Client: How does a small helical binder cover a surface where charged and polar groups sit among greasy ones, when burying a polar group means stripping away its water? My target is a DUF1579 domain-containing protein.

The target sequence: MKSKENYSETQGDRPENTTQIDPSAILGTWVNSNPQTQWIKTFTITQQGDRTFINAYGANSPEDWGKVEITTFVDNFGQTGFNAQYNLDDVEPLLAANLNKGLCIIAAFFKFKHGDRPNSLSREFYYKLD

The starting minibinder, 86 residues long: SEKEEFEELYKIFDSLSDDEKVELFKALKEKVKEAARKSDDHEVYLHVLGLIDNAIEALKKGNLTEELKKHIKWLAKHSIKLVYGN

Consultant: Generally by matching each patch with complementary chemistry. Here the binder uses its third and fourth helices and a loop, facing target strands and loops that carry Lys101, Arg123, Asp130, Leu103, Phe125 and Tyr127. All the structures and binding outcomes we discuss are computed predictions, not measurements. Each trial compares a swap with the best design so far, which I call the reference.

Client: True or false: relative to the starting design, V44L would favor binding.

Consultant: False; it is predicted to disfavor binding. The binder's Val44, in helix 3, nestles against the target's Asn100, Lys101 and Leu103. Leucine keeps Asn100 and Lys101 but loses Leu103, despite being larger. The compact, branched shape of valine probably fits this spot better, and Val44 stays.

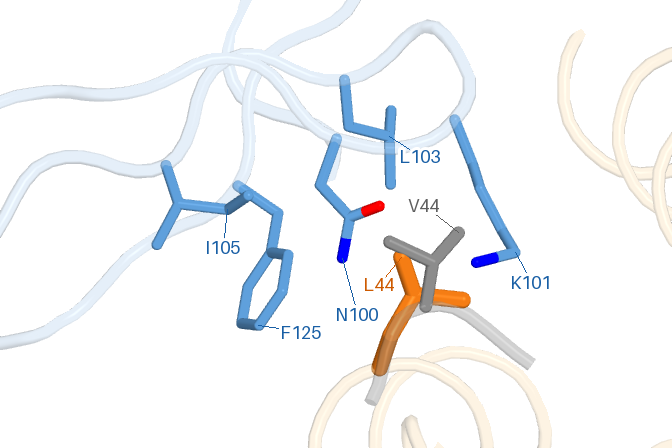
V44L, with the old side chain in gray, the new one in orange, and target residues including Asn100, Lys101 and Leu103 in blue. Here and below, any dashes link polar atoms that lie close in one sampled model; the text goes by what most predictions agree on, which may be fewer bonds.

Client: Does the S39D variant hold on to the target more tightly?

Consultant: Seemingly yes, and the predicted gain is large. Ser39, in a binder loop, only grazes the target's Lys101, whereas aspartate forms a salt bridge with it. The binder's Asp41 already pairs with that lysine, so another carboxylate plausibly surrounds the positive charge more fully. S39D is carried forward in the new reference.

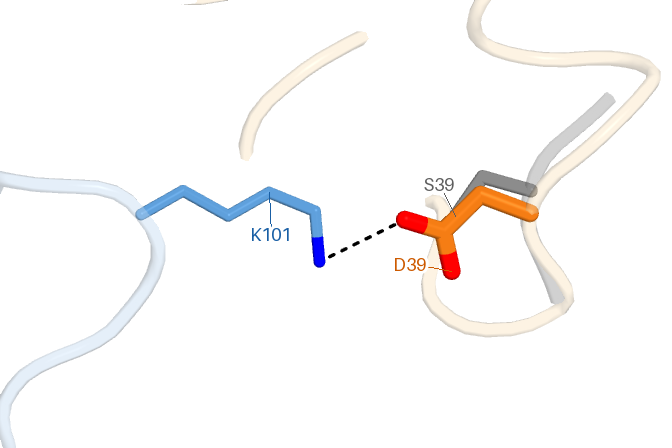
S39D beside the target's Lys101.

Client: If we introduce K60Q, should we expect the binder to improve?

Consultant: No, expect no meaningful change. Position 60 lies in the binder's helix 3, and neither lysine nor glutamine makes a lasting contact with the target. Removing a positive charge away from the interface seems to matter little, so the reference keeps Lys60.

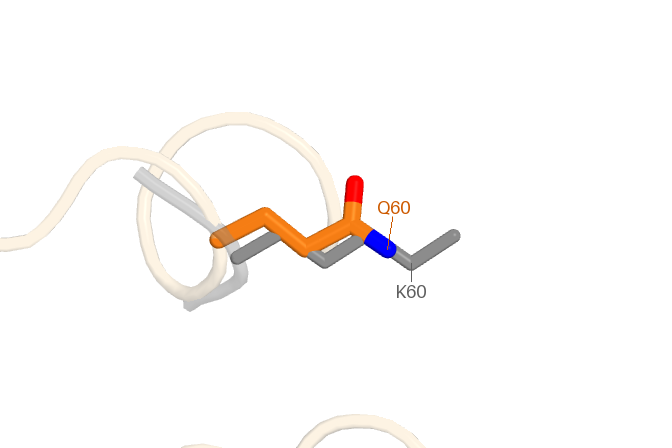
K60Q, with no target residue near enough to be drawn.

Client: What does E43H do to binding?

Consultant: It greatly weakens predicted binding. The binder's Glu43, in helix 3, forms a salt bridge with the target's Arg123 and rests against Phe125. Histidine still touches both and hydrogen-bonds to the arginine, but it is usually neutral. I infer that this hydrogen bond is a poor replacement for a pair of opposite charges.

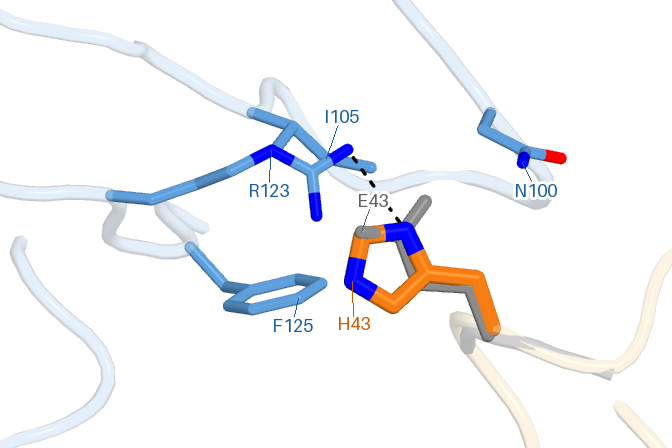
E43H among target residues including Arg123 and Phe125.

Client: How should the L82K variant rank against the reference?

Consultant: Far below it in predicted binding. Leu82, in the binder's helix 4, leans on the target's Lys101. The new lysine keeps that contact and adds a hydrogen bond to the Lys101 backbone, while the binder's His78 loses touch with the target's Gly102. A likely cost is bringing a positive charge beside a target lysine, which the added bond apparently cannot repay.

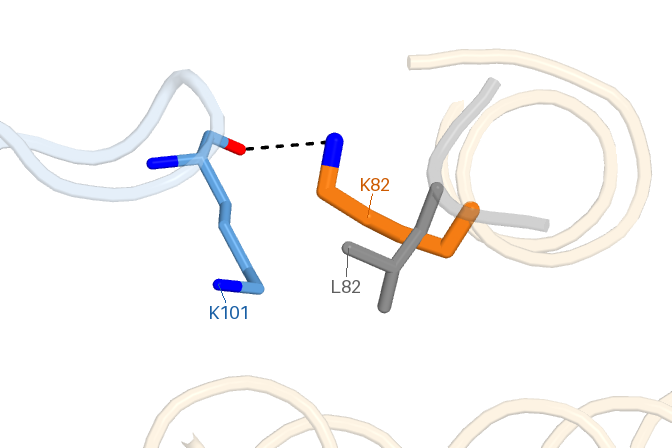
L82K next to the target's Lys101.

Client: Is this binder improved by K77H?

Consultant: It appears not; predicted binding is about the same. Lys77, in the binder's helix 4, makes a salt bridge with the target's Asp130, and histidine has no stable contact there. Losing a salt bridge can therefore cost very little, perhaps because water solvates these particular charges about as well as they satisfy each other. Lys77 remains.

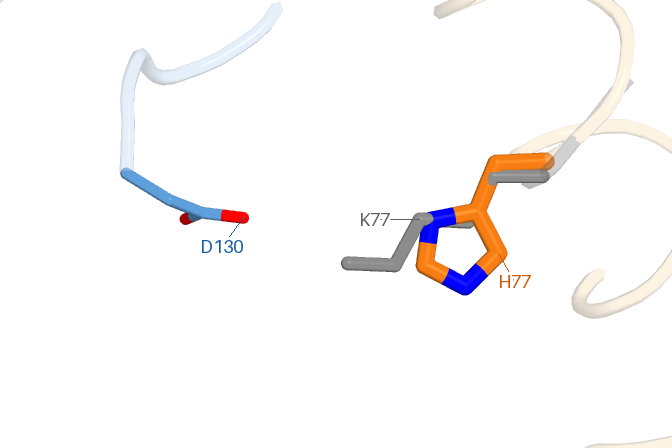
K77H with the target's Asp130.

Client: True or false: relative to the reference, H47I would favor binding.

Consultant: False; it is expected to disfavor binding strongly. The binder's His47, in helix 3, hydrogen-bonds to the target's Ser33 and lies against Phe125. Isoleucine retains Phe125 and reaches Leu103, but its side chain cannot form a hydrogen bond. This suggests that extra greasy contact does not replace a flat, polar ring that serves both the serine and the phenylalanine.

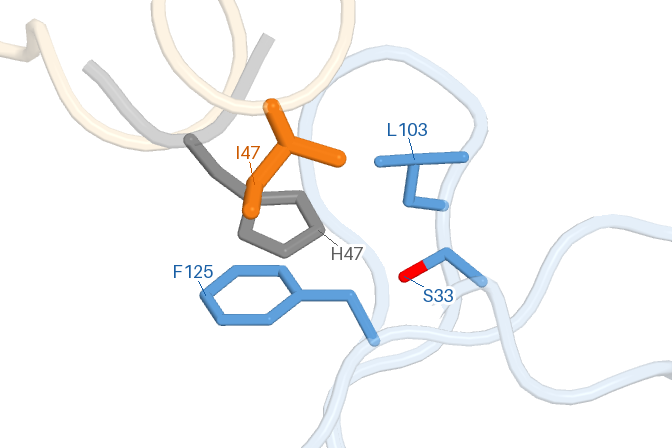
H47I with the target's Ser33, Leu103 and Phe125.

Client: Does the E43K variant grip the target more tightly?

Consultant: Seemingly not; its modelled grip loosens sharply. Where the binder's glutamate pairs with the target's Arg123, lysine puts a like charge close to it and no longer touches Phe125. The salt bridge between the binder's Asp41 and the target's Lys101 also disappears. Repulsion is a reasonable explanation, possibly with a disturbance that spreads to the neighboring loop.

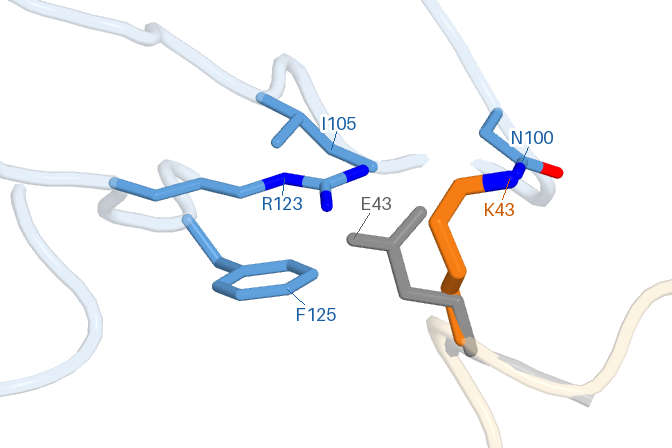
E43K near the target's Asn100, Ile105, Arg123 and Phe125.

Client: If we introduce E43N, should we expect an improvement?

Consultant: No, expect a steep decline. Asparagine keeps the contact with the target's Phe125, but offers Arg123 a hydrogen bond in place of the salt bridge. The binder's His71 also parts from the target's Pro35. Histidine, lysine and asparagine all lack the negative charge of Glu43, which points to that charge as the important feature, although length and shape may contribute too.

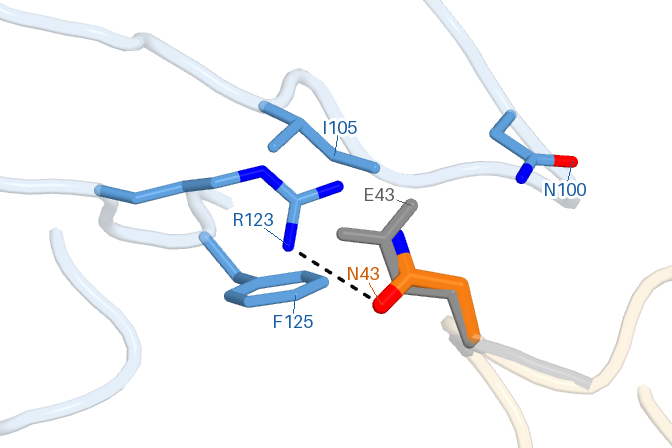
E43N with nearby target residues, including Arg123 and Phe125.

Client: What does D41Y do to binding?

Consultant: It weakens computed binding by a wide margin. From its loop, the binder's Asp41 hydrogen-bonds to the target's Asn100 and forms a salt bridge with Lys101. Tyrosine gives up both interactions and simply lies against Asn100. A small acid seems much better matched to this polar, positive patch than a bulky neutral ring.

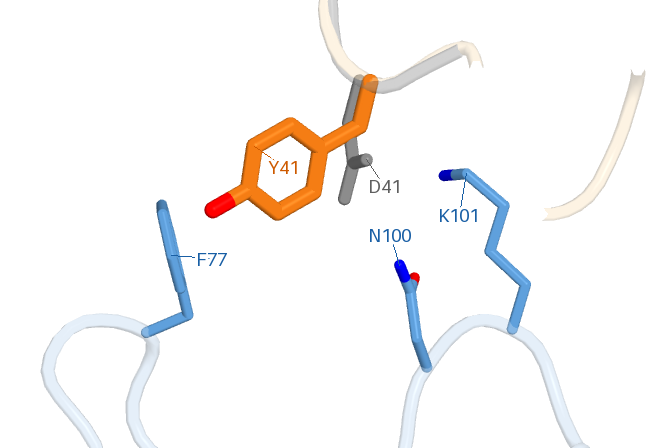
D41Y with the target's Phe77, Asn100 and Lys101.

Client: Where should the K77R variant rank against the reference?

Consultant: Level with it, by prediction. Arginine preserves the positive charge, yet it does not maintain lysine's salt bridge to the target's Asp130 or settle on another partner. Together with K77H, this suggests that the bridge is dispensable. The contact between the binder's His71 and the target's Pro35 goes here too, so its loss alone is unlikely to explain E43N. The reference is unchanged.

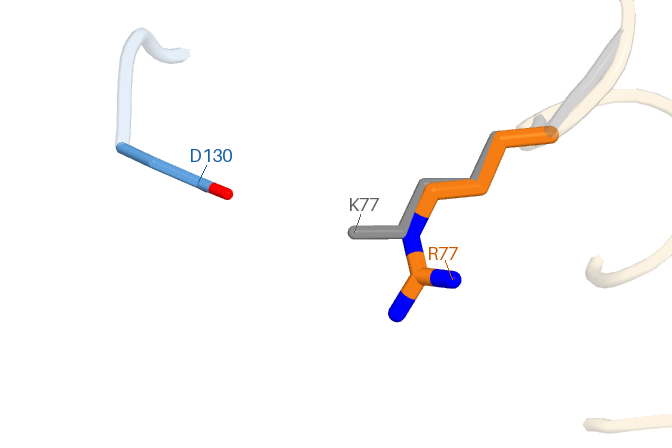
K77R alongside the target's Asp130.

Client: Is the binder improved by H78Y?

Consultant: It appears so; predicted binding is stronger. His78, in the binder's helix 4, sits against the target's Gly102 and Leu103. Tyrosine gives up Gly102, keeps Leu103 and hydrogen-bonds to the backbone of Lys101. Its longer reach probably lets the hydroxyl meet the backbone while the ring covers the leucine. H78Y joins S39D in the reference.

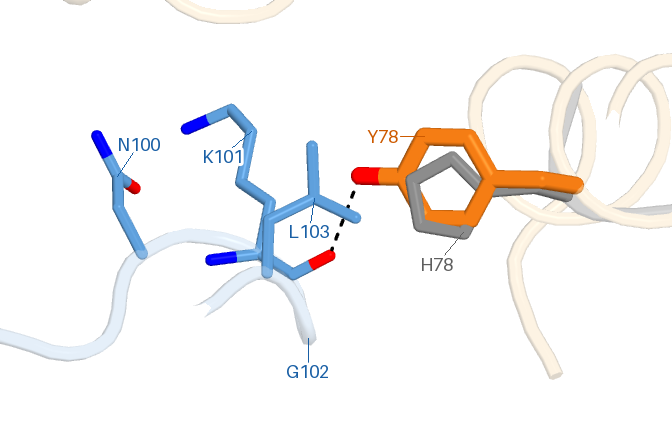
H78Y with the target's Asn100, Lys101, Gly102 and Leu103.

Client: True or false: against this new reference, V44E would favor binding.

Consultant: False; the prediction is weaker binding. Glutamate still touches the target's Asn100 and Lys101 and adds a hydrogen bond to Asn100, while the binder's Asp41 gains packing against Lys101. As with V44L, however, valine's contact with the target's Leu103 is lost. That shared loss may explain both results, and an acid near Lys101 is evidently no guarantee of a gain.

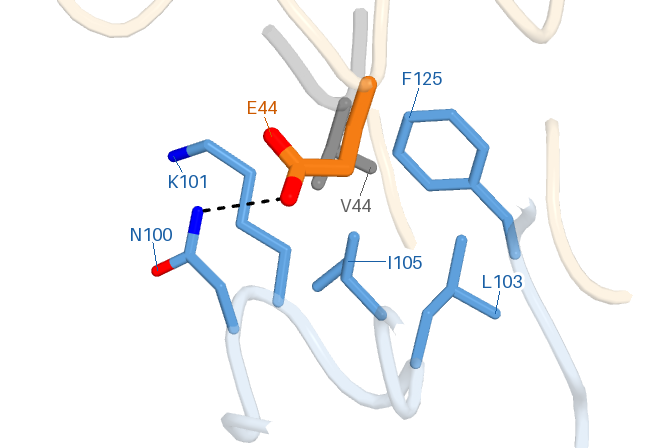
V44E among target residues including Asn100, Lys101 and Leu103.

Client: Does the I72K variant hold the target more firmly?

Consultant: Seemingly not; its predicted grip stays similar. Ile72, in the binder's helix 4, has no persistent target contact, and lysine merely brushes the target's Pro35. Elsewhere, the binder's Leu68 gains contact with Pro35, while its His71 loses the target's Tyr127 and its Trp74 loses Leu103. The contacts do not show why these shifts even out. Ile72 stays.

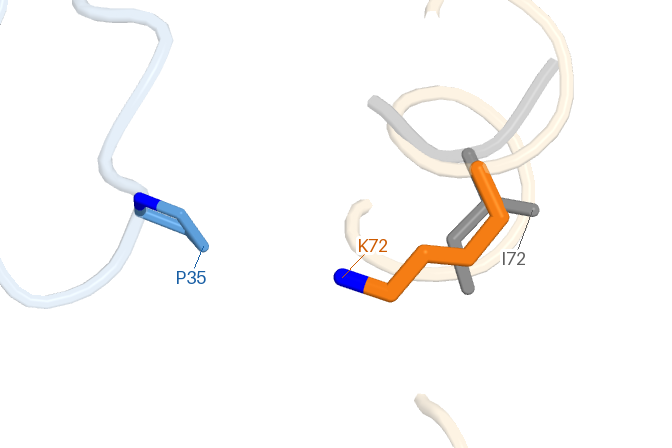
I72K near the target's Pro35.

Client: Should we expect a better binder if we introduce K70A?

Consultant: No, expect essentially the same binding. Lys70 is also in the binder's helix 4, but neither it nor alanine consistently engages the target. Trimming this side chain presumably removes nothing that the interface relies on, and the swap is not carried forward.

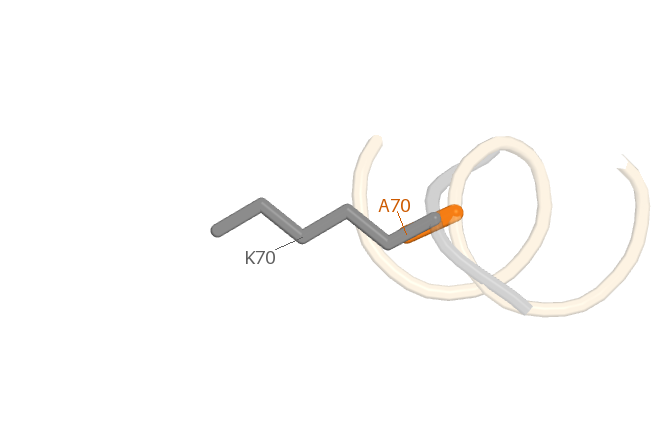
K70A, with no target residue within drawing range.

Client: What does H42K do to binding?

Consultant: Nothing notable; predicted binding holds steady. Although the binder's His42 sits in helix 3 directly after Asp41 and before Glu43, neither histidine nor lysine keeps a contact with the target there. Where a side chain points seems to count for more than its neighbors in the sequence. The reference retains His42.

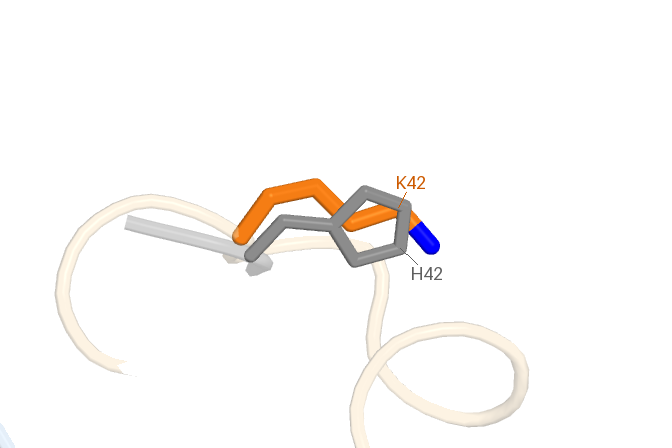
H42K, with no target residue close enough to appear.

Client: Which design ranks best overall?

Consultant: The one carrying S39D and H78Y. It is predicted to bind far better than the start, and its interface is modelled with confidence.

Its sequence: SEKEEFEELYKIFDSLSDDEKVELFKALKEKVKEAARKDDDHEVYLHVLGLIDNAIEALKKGNLTEELKKHIKWLAKYSIKLVYGN

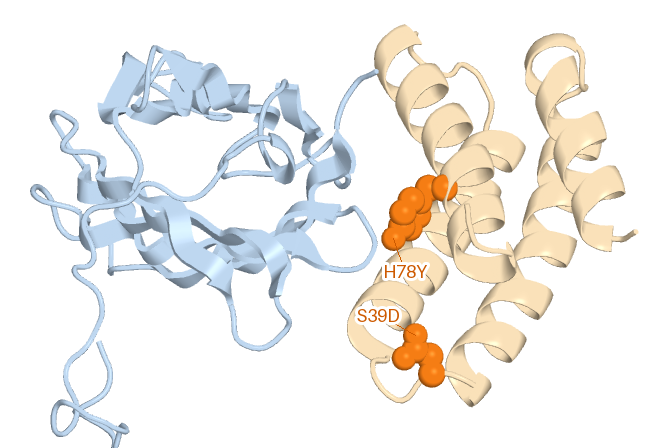
The whole final complex, with the target in pale blue, the binder in pale orange, and the side chains changed by S39D and H78Y as orange spheres.

Client: So what does this target want from a binder?

Consultant: The predictions favor well-placed acids facing its positive charges: the binder's Asp39 and Asp41 around the target's Lys101, and Glu43 opposite Arg123. They also favor rings that both pack and hydrogen-bond, with the binder's His47 meeting Ser33 and Phe125, and its Tyr78 meeting Leu103 and the Lys101 backbone. Compact Val44 suits the space by the target's Leu103, and nonpolar Leu82 suits the flank of Lys101. The binder's Tyr45, Leu51, His71 and Trp74 complete the modelled interface, though no swap tests them directly.

Binder positions 42, 60, 70, 72 and 77 tolerate the swaps tried, with no predicted gain. The predictions argue against removing the acids at 41 or 43, putting lysine at 82, trading the polar ring at 47 for a purely greasy side chain, or replacing Val44 with a longer residue that loses the target's Leu103.